Student: The target is a nitrile hydratase alpha/thiocyanate hydrolase gamma domain-containing protein from Paenibacillaceae, with this sequence: MSKGEQLRQQIIQKAWADPAFKQLLLSDPRKALKEAFQIDVPPHIQLETLEETDSRYYLVIPPNPSTAIRNASDANVRAEW

The starting antibody Fv, numbered sequentially along each chain, is: VH: QVQLQESGPGLVKPSETLSLTCTVSGFSDDSYHWHWVRQAPGKGLEWLGVIYYSGSTTYNTPFTSRLTISVDTSKNQFSLKLSSVTAADTAVYYCARTKPEVIKHWGQGTLVTVSS VL: EIVLTQSPDFQSVTPKEKVTITCRASQSVLLFPHWYQQKPDQSPKLLIKHISQRASGIPSRFSGSGSGTDFTLTINSLEAEDAATYYCQQNFASPRTFGQGTKLEIK

Backbone model:
């Protein structure tokens, strides 16, 4: 599990364990991450949080990794991601 | 410099309501959260609850039916009411503030004795 | 609710010794254990936040370590003024909880 995936899992686990943190994370995720995790999200990054339910799911489509680097195909390019 | 000071009666009769006020002096802003913690004589620390800058509260499970935490922003005060007290509620009561999510600033504490 | 169990409950120590206090959580608290010092008739004082970060003004002889469910407060070369009761605390999950305390006395 990458460090980014580990951090995402920790944030989710905290939200499950702490309803007040979950509420703040949904309404002001930048403040929630700063206060609980001491993470300063760069100002050019727009951050939104969404809560799934038993009847509401989100399919997230990330940027195509090949769009930024034409003809990149080896493991070195993938390691940057 | 932030200072917190508890005030209220030191003696409360059983079955009555324990009522305390915490007065905050010095700089304060609305990103901080306000807690009550108690300590029975010779025992450890027990977290009672918090009021958030939004006005919402969270109480420790045993106290959900008896505890009310409120704030009066015009007086820089927040308060605790604990109803239906017994001798088991005898403790030193501390008010405290997080900075921002870790409790850092504590009042001096006030002993409340529950006795006939 | 997350139970924090400290060890030992009590320790009598000689100045200059290294002291280790442990805190075990009933489930993972991630990066959210903290340590407090309480001297007799005083309010608690924050020592270490987020496992290992010393609070402002805390001497370097105090350090914290650990991960997951097992956390340690270390006092390297005990001073007489360190006689106190020490508490771990977690704010990973609601409700916030404290350990039962560890009392250190000077021999």
């Amino acid at each position: 599990m990458s460090k980014g995936e580990q951090l995402r899992q920790q944030i989710i686990q905290k939200a499950w364990a702490d309803p007040a943190f979950k509420q703040l994370l949904l309404s002001d995720p930048r403040k929630a991450l700063k206060e609980a995790f001491q993470i300063d999200v760069p100002p050019h990054i727009q951050l939104e949080t969404l809560e799934e339910t038993d009847s509401r799911y989100y399919l997230v489509i990330p940027p195509n990794p090949s769009t930024a680097i034409r003809n990149a195909s080896d493991a070195n390019v993938r390691a940057e991601w | 410099q932030v200072q917190l000071q508890e005030s209220g009666p030191g003696l409360v009769k059983p079955s009555e309501t324990l009522s305390l006020t915490c007065t905050v002096s010095g700089f304060s802003d609305d990103s901080y959260h306000w807690h009550w913690v108690r300590q029975a004589p010779g025992k450890g620390l027990e977290w009672l609850g918090v009021i958030y800058y939004s006005g919402s509260t969270t109480y420790n499970t045993p106290f959900t039916s008896r505890l009310t935490i409120s704030v009066d922003t015009s007086k820089n005060q927040f308060s605790l009411k604990l109803s239906s007290v017994t001798a088991a509620d005898t403790a030193v009561y501390y008010c405290a503030r997080t900075k921002p999510e870790v409790i850092k600033h504590w009042g001096q504490g006030t002993l409340v004795t529950v006795s006939s | 609710e997350i139970v924090l169990t400290q060890s030992p409950d009590f320790q009598s120590v000689t100045p200059k010794e290294k002291v280790t206090i442990t805190c075990r959580a009933s489930q993972s608290v991630l990066l959210f254990p903290h340590w407090y010092q309480q001297k007799p008739d005083q309010s608690p004082k924050l020592l270490i936040k987020h496992i290992s970060q010393r609070a402002s003004g805390i001497p370097s002889r105090f350090s914290g370590s650990g991960s997951g469910t097992d956390f340690t407060l270390t006092i390297n070369s005990l001073e007489a003024e360190d006689a106190a009761t020490y508490y771990c605390q977690q704010n990973f999950a609601s409700p916030r909880t404290f350990g039962q305390g560890t009392k250190l006395e000077i021999k």

Tutor: All the structures and mutation effects here come from computational predictions, not measurements.

Student: VL F32 rests against target K14, A36 and F37. Would you classify the VL F32R variant as affinity-enhancing, affinity-reducing or neutral?

Tutor: Strongly affinity-reducing, in the prediction. No reliable bound arrangement emerges, so the starting design remains the template, the best so far on which each variant is built. Arginine probably fits poorly against the nonpolar surface the ring covers, and it brings a positive charge near target K14.

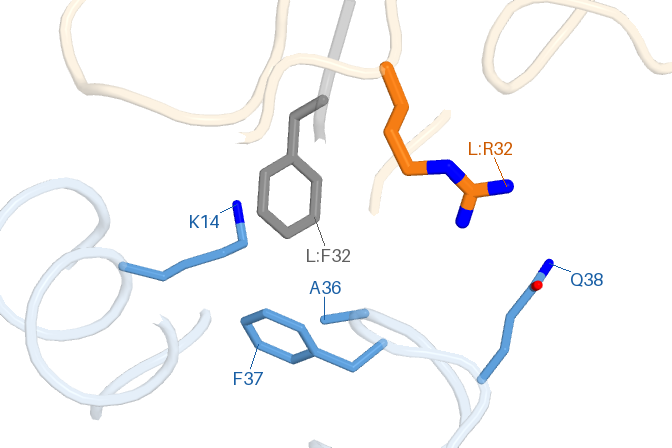
VL F32R beside target K14, A36, F37 and Q38, with the old side chain in gray, the new one in orange and target residues in blue. The close-ups each come from a single predicted structure, whose polar contacts are dashed; the discussion ignores those that don't recur across predictions.

Student: VL L30 lies against target Q10. How would VL L30G change engagement with the target?

Tutor: It is predicted to weaken engagement greatly, leaving the Fv's placement uncertain. Glycine removes the packing side chain and may also make CDR-L1 too flexible. The template keeps leucine.

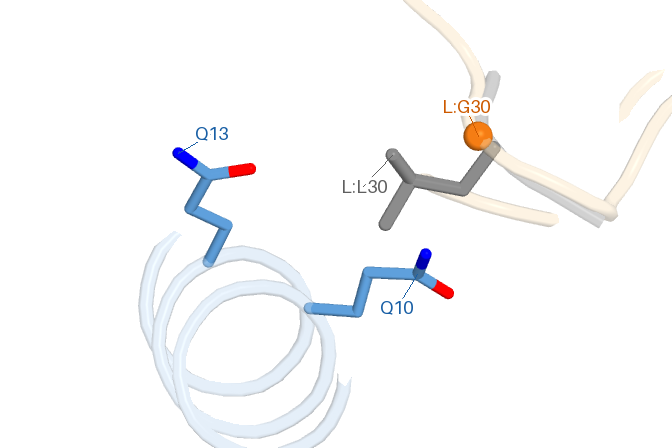
VL L30G with target Q10 and Q13.

Student: VL A93 touches target A17. With VL A93V, is binding tightened or loosened?

Tutor: Loosened a great deal, by the look of the prediction, so alanine stays. The modelled complex is too uncertain to show new contacts, but a branched side chain may not fit where CDR-L3 runs so close to the target helix.

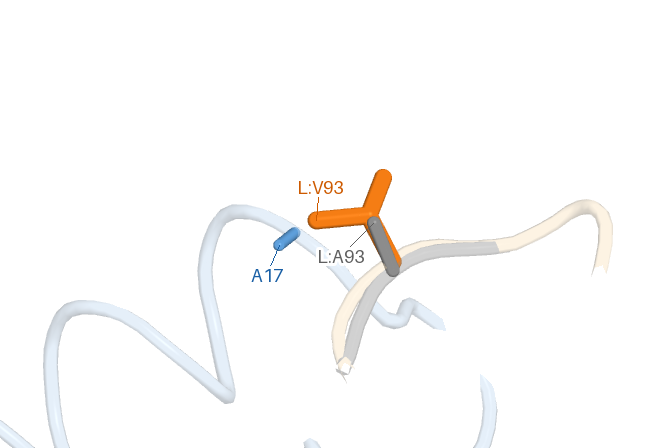
VL A93V laid onto the template's pose, with target A17.

Student: VL H50 hydrogen-bonds to target Q38. Is the VL H50A variant predicted to be the better binder?

Tutor: No, predicted much worse, with no dependable binding geometry. Alanine's side chain cannot make that hydrogen bond, and losing the ring may also leave neighboring residues less well supported. The template is unchanged.

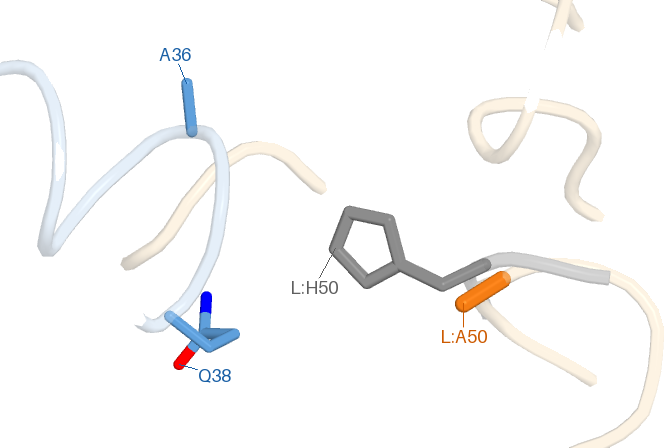
VL H50A with target A36 and Q38.

Student: VH T58 has no consistent contact with the target. How would you classify VH T58F?

Tutor: As affinity-enhancing in the prediction, and it becomes the template. The phenylalanine lies against target P19 and A20, probably covering a nonpolar patch that threonine cannot reach. Elsewhere, VH D30 gains a backbone hydrogen bond with target K31, and VL R96 forms a salt bridge with target D18 while coming near the like charge of target K14. VL Q53 loses its hydrogen bond to target Q38.

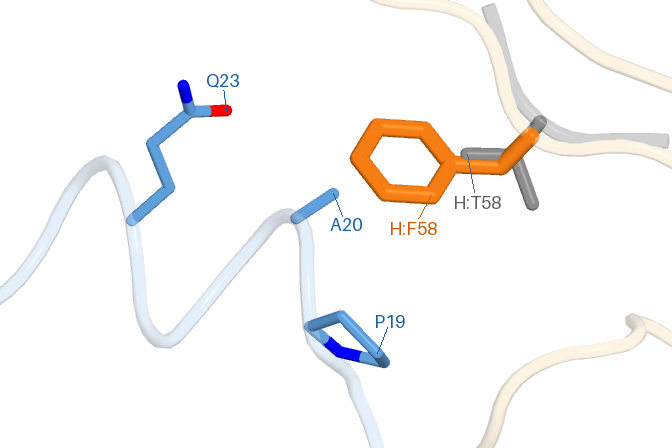
VH T58F with target P19, A20 and Q23.

Student: VL N91 makes a backbone hydrogen bond to target K14. What would VL N91W do to engagement?

Tutor: It is expected to weaken engagement, so it is not carried forward. The backbone bond survives. VH E101 gains a salt bridge with target K14 and a backbone bond with target E35, but approaches the negative target D18, while VH D30 loses its hydrogen bond and salt bridge to target K31. The bulky tryptophan may be shifting how the loops sit.

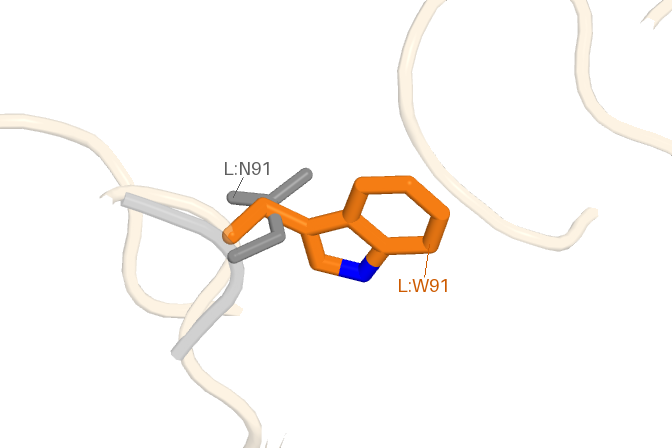
VL N91W, with no target residue close enough to be drawn.

Student: Back to VL F32 and its packing against target K14, A36 and F37. Does VL F32I tighten or loosen binding?

Tutor: It loosens predicted binding sharply, and the Fv has no convincing placement. Since both isoleucine and arginine do badly, neither hydrophobicity nor length seems sufficient. The site probably needs the broad, flat ring, which the template retains.

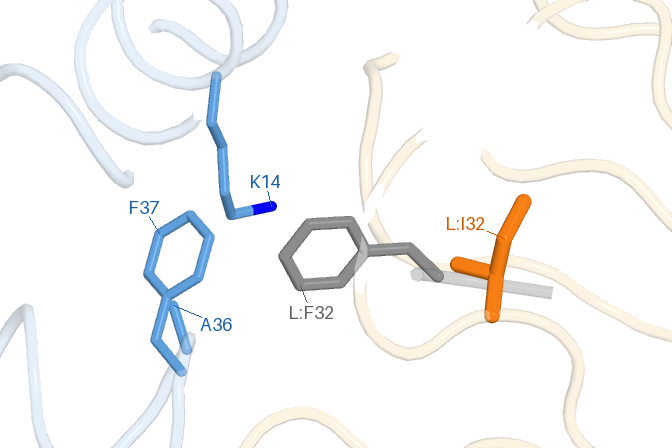
VL F32I with target K14, A36 and F37.

Student: VL A93T replaces the alanine that touches target A17. Is that variant predicted to bind better?

Tutor: No, predicted far worse, and alanine stays again. Threonine still touches target A17 and even hydrogen-bonds to its backbone, but VL R96 loses its salt bridge with target D18 and its proximity to target K14. Threonine and valine both branch next to the backbone, which suggests a shortage of room that an extra hydrogen bond cannot make up for.

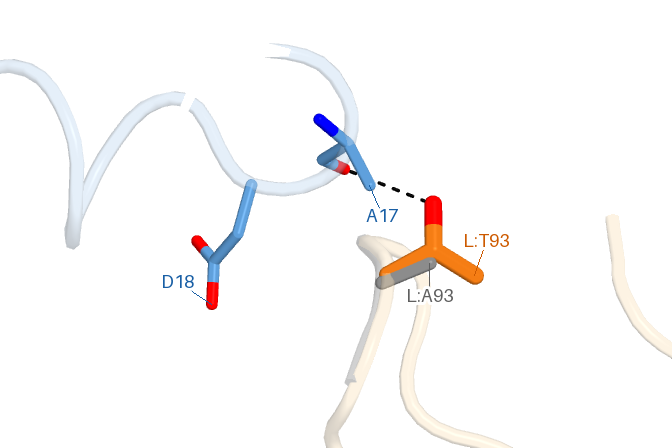
VL A93T with target A17 and D18.

Student: VH S31 only grazes target K31 and E35. Is VH S31D affinity-enhancing, affinity-reducing or neutral?

Tutor: Neutral, as computed, so the template stands. The aspartate forms a salt bridge with target K31, but neighboring VH D30 loses both its salt bridge and its backbone hydrogen bond to that lysine. One partner apparently just replaces another.

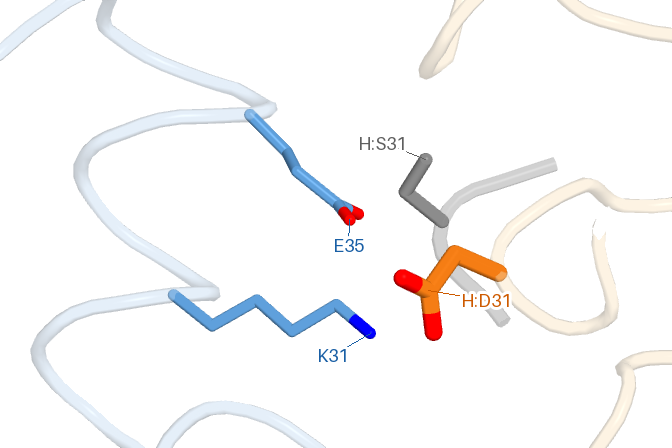
VH S31D with target K31 and E35.

Student: VH F58 now covers target P19 and A20. How would VH F58I affect engagement?

Tutor: It weakens modelled engagement. Isoleucine only brushes target A20, and VL R96 no longer pairs with target D18 or lies near target K14. Like threonine, isoleucine seems to lack the reach for this patch, so phenylalanine is kept.

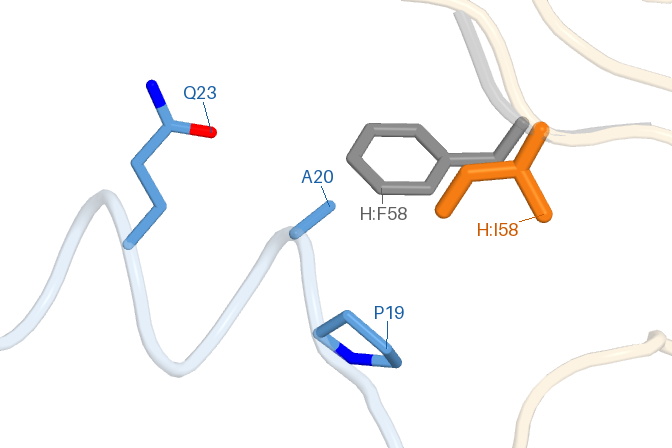
VH F58I with target P19, A20 and Q23.

Student: VH P100, in CDR-H3, sits against target E35. With VH P100S, is binding tightened or loosened?

Tutor: Tightened, according to the prediction, and this is the new template. Serine hardly contacts target E35, but VH E101 gains a salt bridge with target K14, VH Y53 settles against target K31, and VH F58 reaches target Q23. VL R96 is no longer near the like charge of target K14, though VH D30 loses its bonds to target K31. Removing proline's backbone constraint may let the loop and its neighbors seat better.

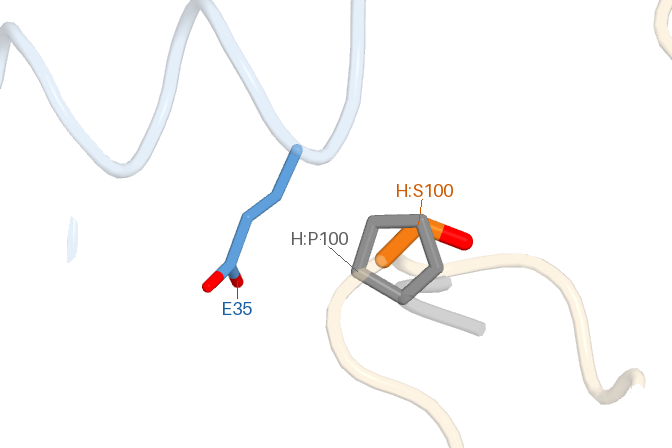
VH P100S with target E35.

Student: VL S94 shares a backbone-to-backbone hydrogen bond with target A17. Is VL S94D predicted to give the better binder?

Tutor: No, predicted much worse, with no trustworthy complex, so serine remains. Even at a backbone contact the side chain can matter: aspartate may be repelled by nearby target D18, or may distort the loop that makes the bond.

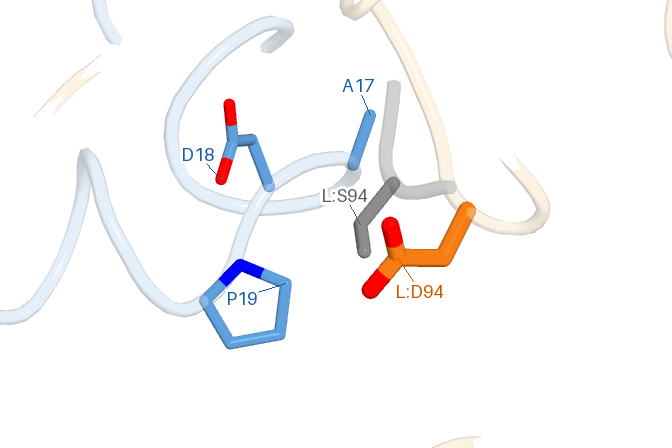
VL S94D with target A17, D18 and P19.

Student: VL N91 still has its backbone bond to target K14. Which class does VL N91S fall into?

Tutor: It is predicted to be affinity-enhancing, and it joins the template. Serine keeps the backbone bond, and VH E101 stops packing against target E35, which does not really explain the gain. With tryptophan worse and serine better, a small side chain may simply fit best within the Fv.

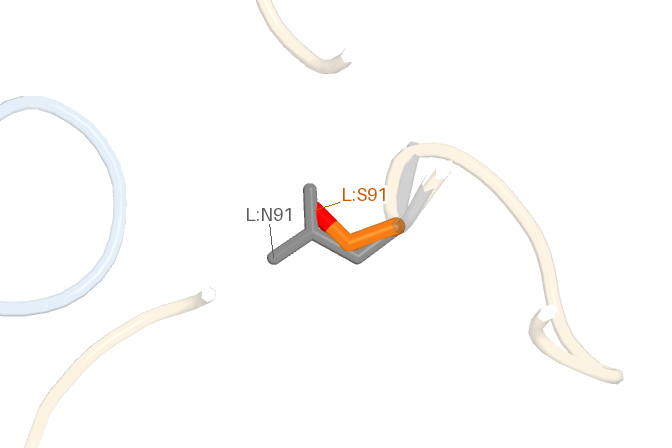
VL N91S, with no target residue near enough to be drawn.

Student: In this template, VH S31 makes a backbone hydrogen bond to target K31. How would VH S31E change engagement?

Tutor: It leaves predicted engagement about the same, so serine stays. Glutamate makes a salt bridge with target K31 in place of the hydrogen bond. VH H33 gains packing against target E35, while VH Y52 loses contact with target L24. As with aspartate, gains and losses appear to cancel.

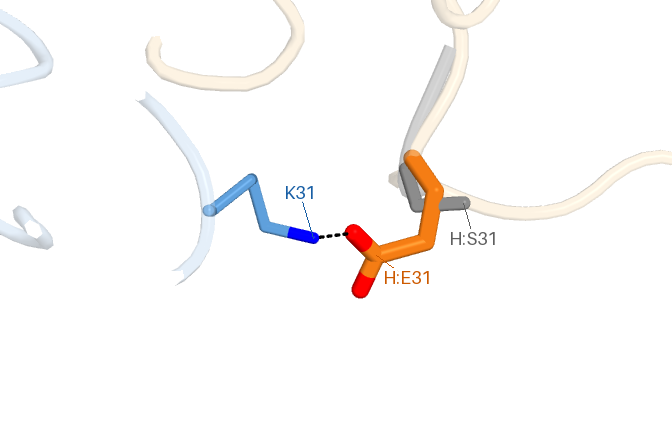
VH S31E with target K31.

Student: VH S54 makes no lasting contact with the target. Does VH S54D tighten or loosen binding?

Tutor: Seemingly neither, going by the prediction, and the template is unchanged. Aspartate just skims target Q23, so the position is probably too peripheral for this mutation to matter.

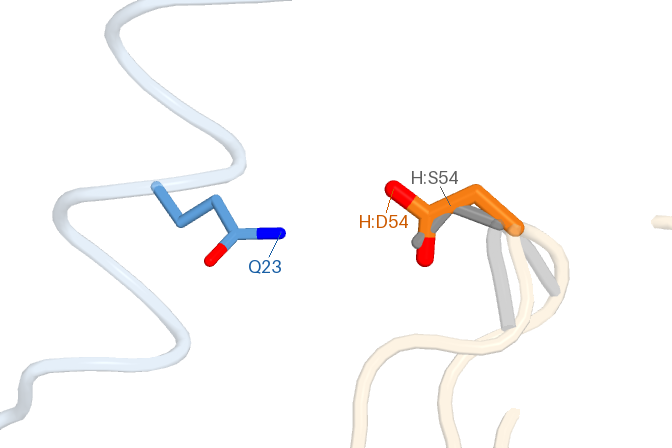
VH S54D with target Q23.

Student: VH Y53 hydrogen-bonds to target D28 and leans on target K31. Is the VH Y53L variant predicted to be the better binder?

Tutor: No, predicted comparable, so tyrosine is retained. Leucine has no consistent target contact, and VH Y52 also loses its packing with target L24. The contacts do not explain why this costs so little, though that edge of the interface may contribute only modestly.

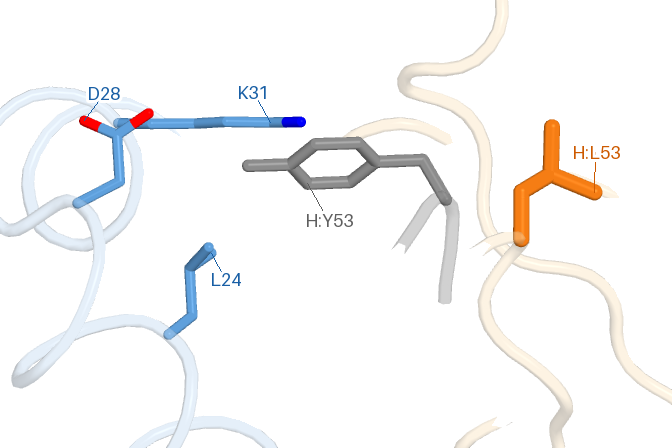
VH Y53L with target L24, D28 and K31.

Student: Which design is the best overall?

Tutor: The one carrying VH T58F + VH P100S + VL N91S. It is predicted to bind far better than the start, and its interface is modelled with confidence. Its sequence is: VH: QVQLQESGPGLVKPSETLSLTCTVSGFSDDSYHWHWVRQAPGKGLEWLGVIYYSGSTFYNTPFTSRLTISVDTSKNQFSLKLSSVTAADTAVYYCARTKSEVIKHWGQGTLVTVSS VL: EIVLTQSPDFQSVTPKEKVTITCRASQSVLLFPHWYQQKPDQSPKLLIKHISQRASGIPSRFSGSGSGTDFTLTINSLEAEDAATYYCQQSFASPRTFGQGTKLEIK

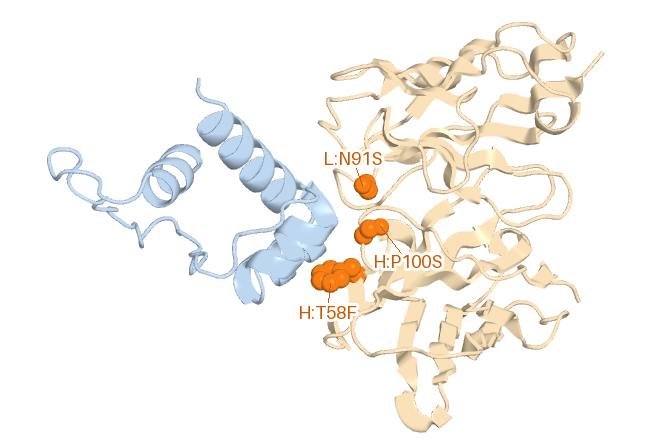
The whole final complex, with the target in pale blue, the binder in pale orange and the side chains that differ from the start as orange spheres.

Student: So what does this target want from a binder?

Tutor: The predictions favor aromatic rings on two patches: VL F32 against target K14, A36 and F37, and VH F58 against target P19, A20 and Q23. Isoleucine is no substitute at either. They also favor keeping VL L30 against target Q10, and keeping VL H50, although its hydrogen bond to target Q38 is not seen in the final model.

CDR-L3 holds target K14 and A17 through backbone hydrogen bonds and the packing of VL F92. Around that ring, the predictions prefer small residues: VL S91, A93 and S94. In CDR-H3 they prefer serine to proline at VH position 100, with VH E101 pairing with target K14.

The changes to avoid, on these predictions, are stripping the side chains of VL L30 or H50, putting arginine at VL 32, and adding bulk at VL 91, branching at VL 93 or aspartate at VL 94. Extra acidic residues at VH 31 or 54 bring no expected gain in affinity, even where a new salt bridge forms.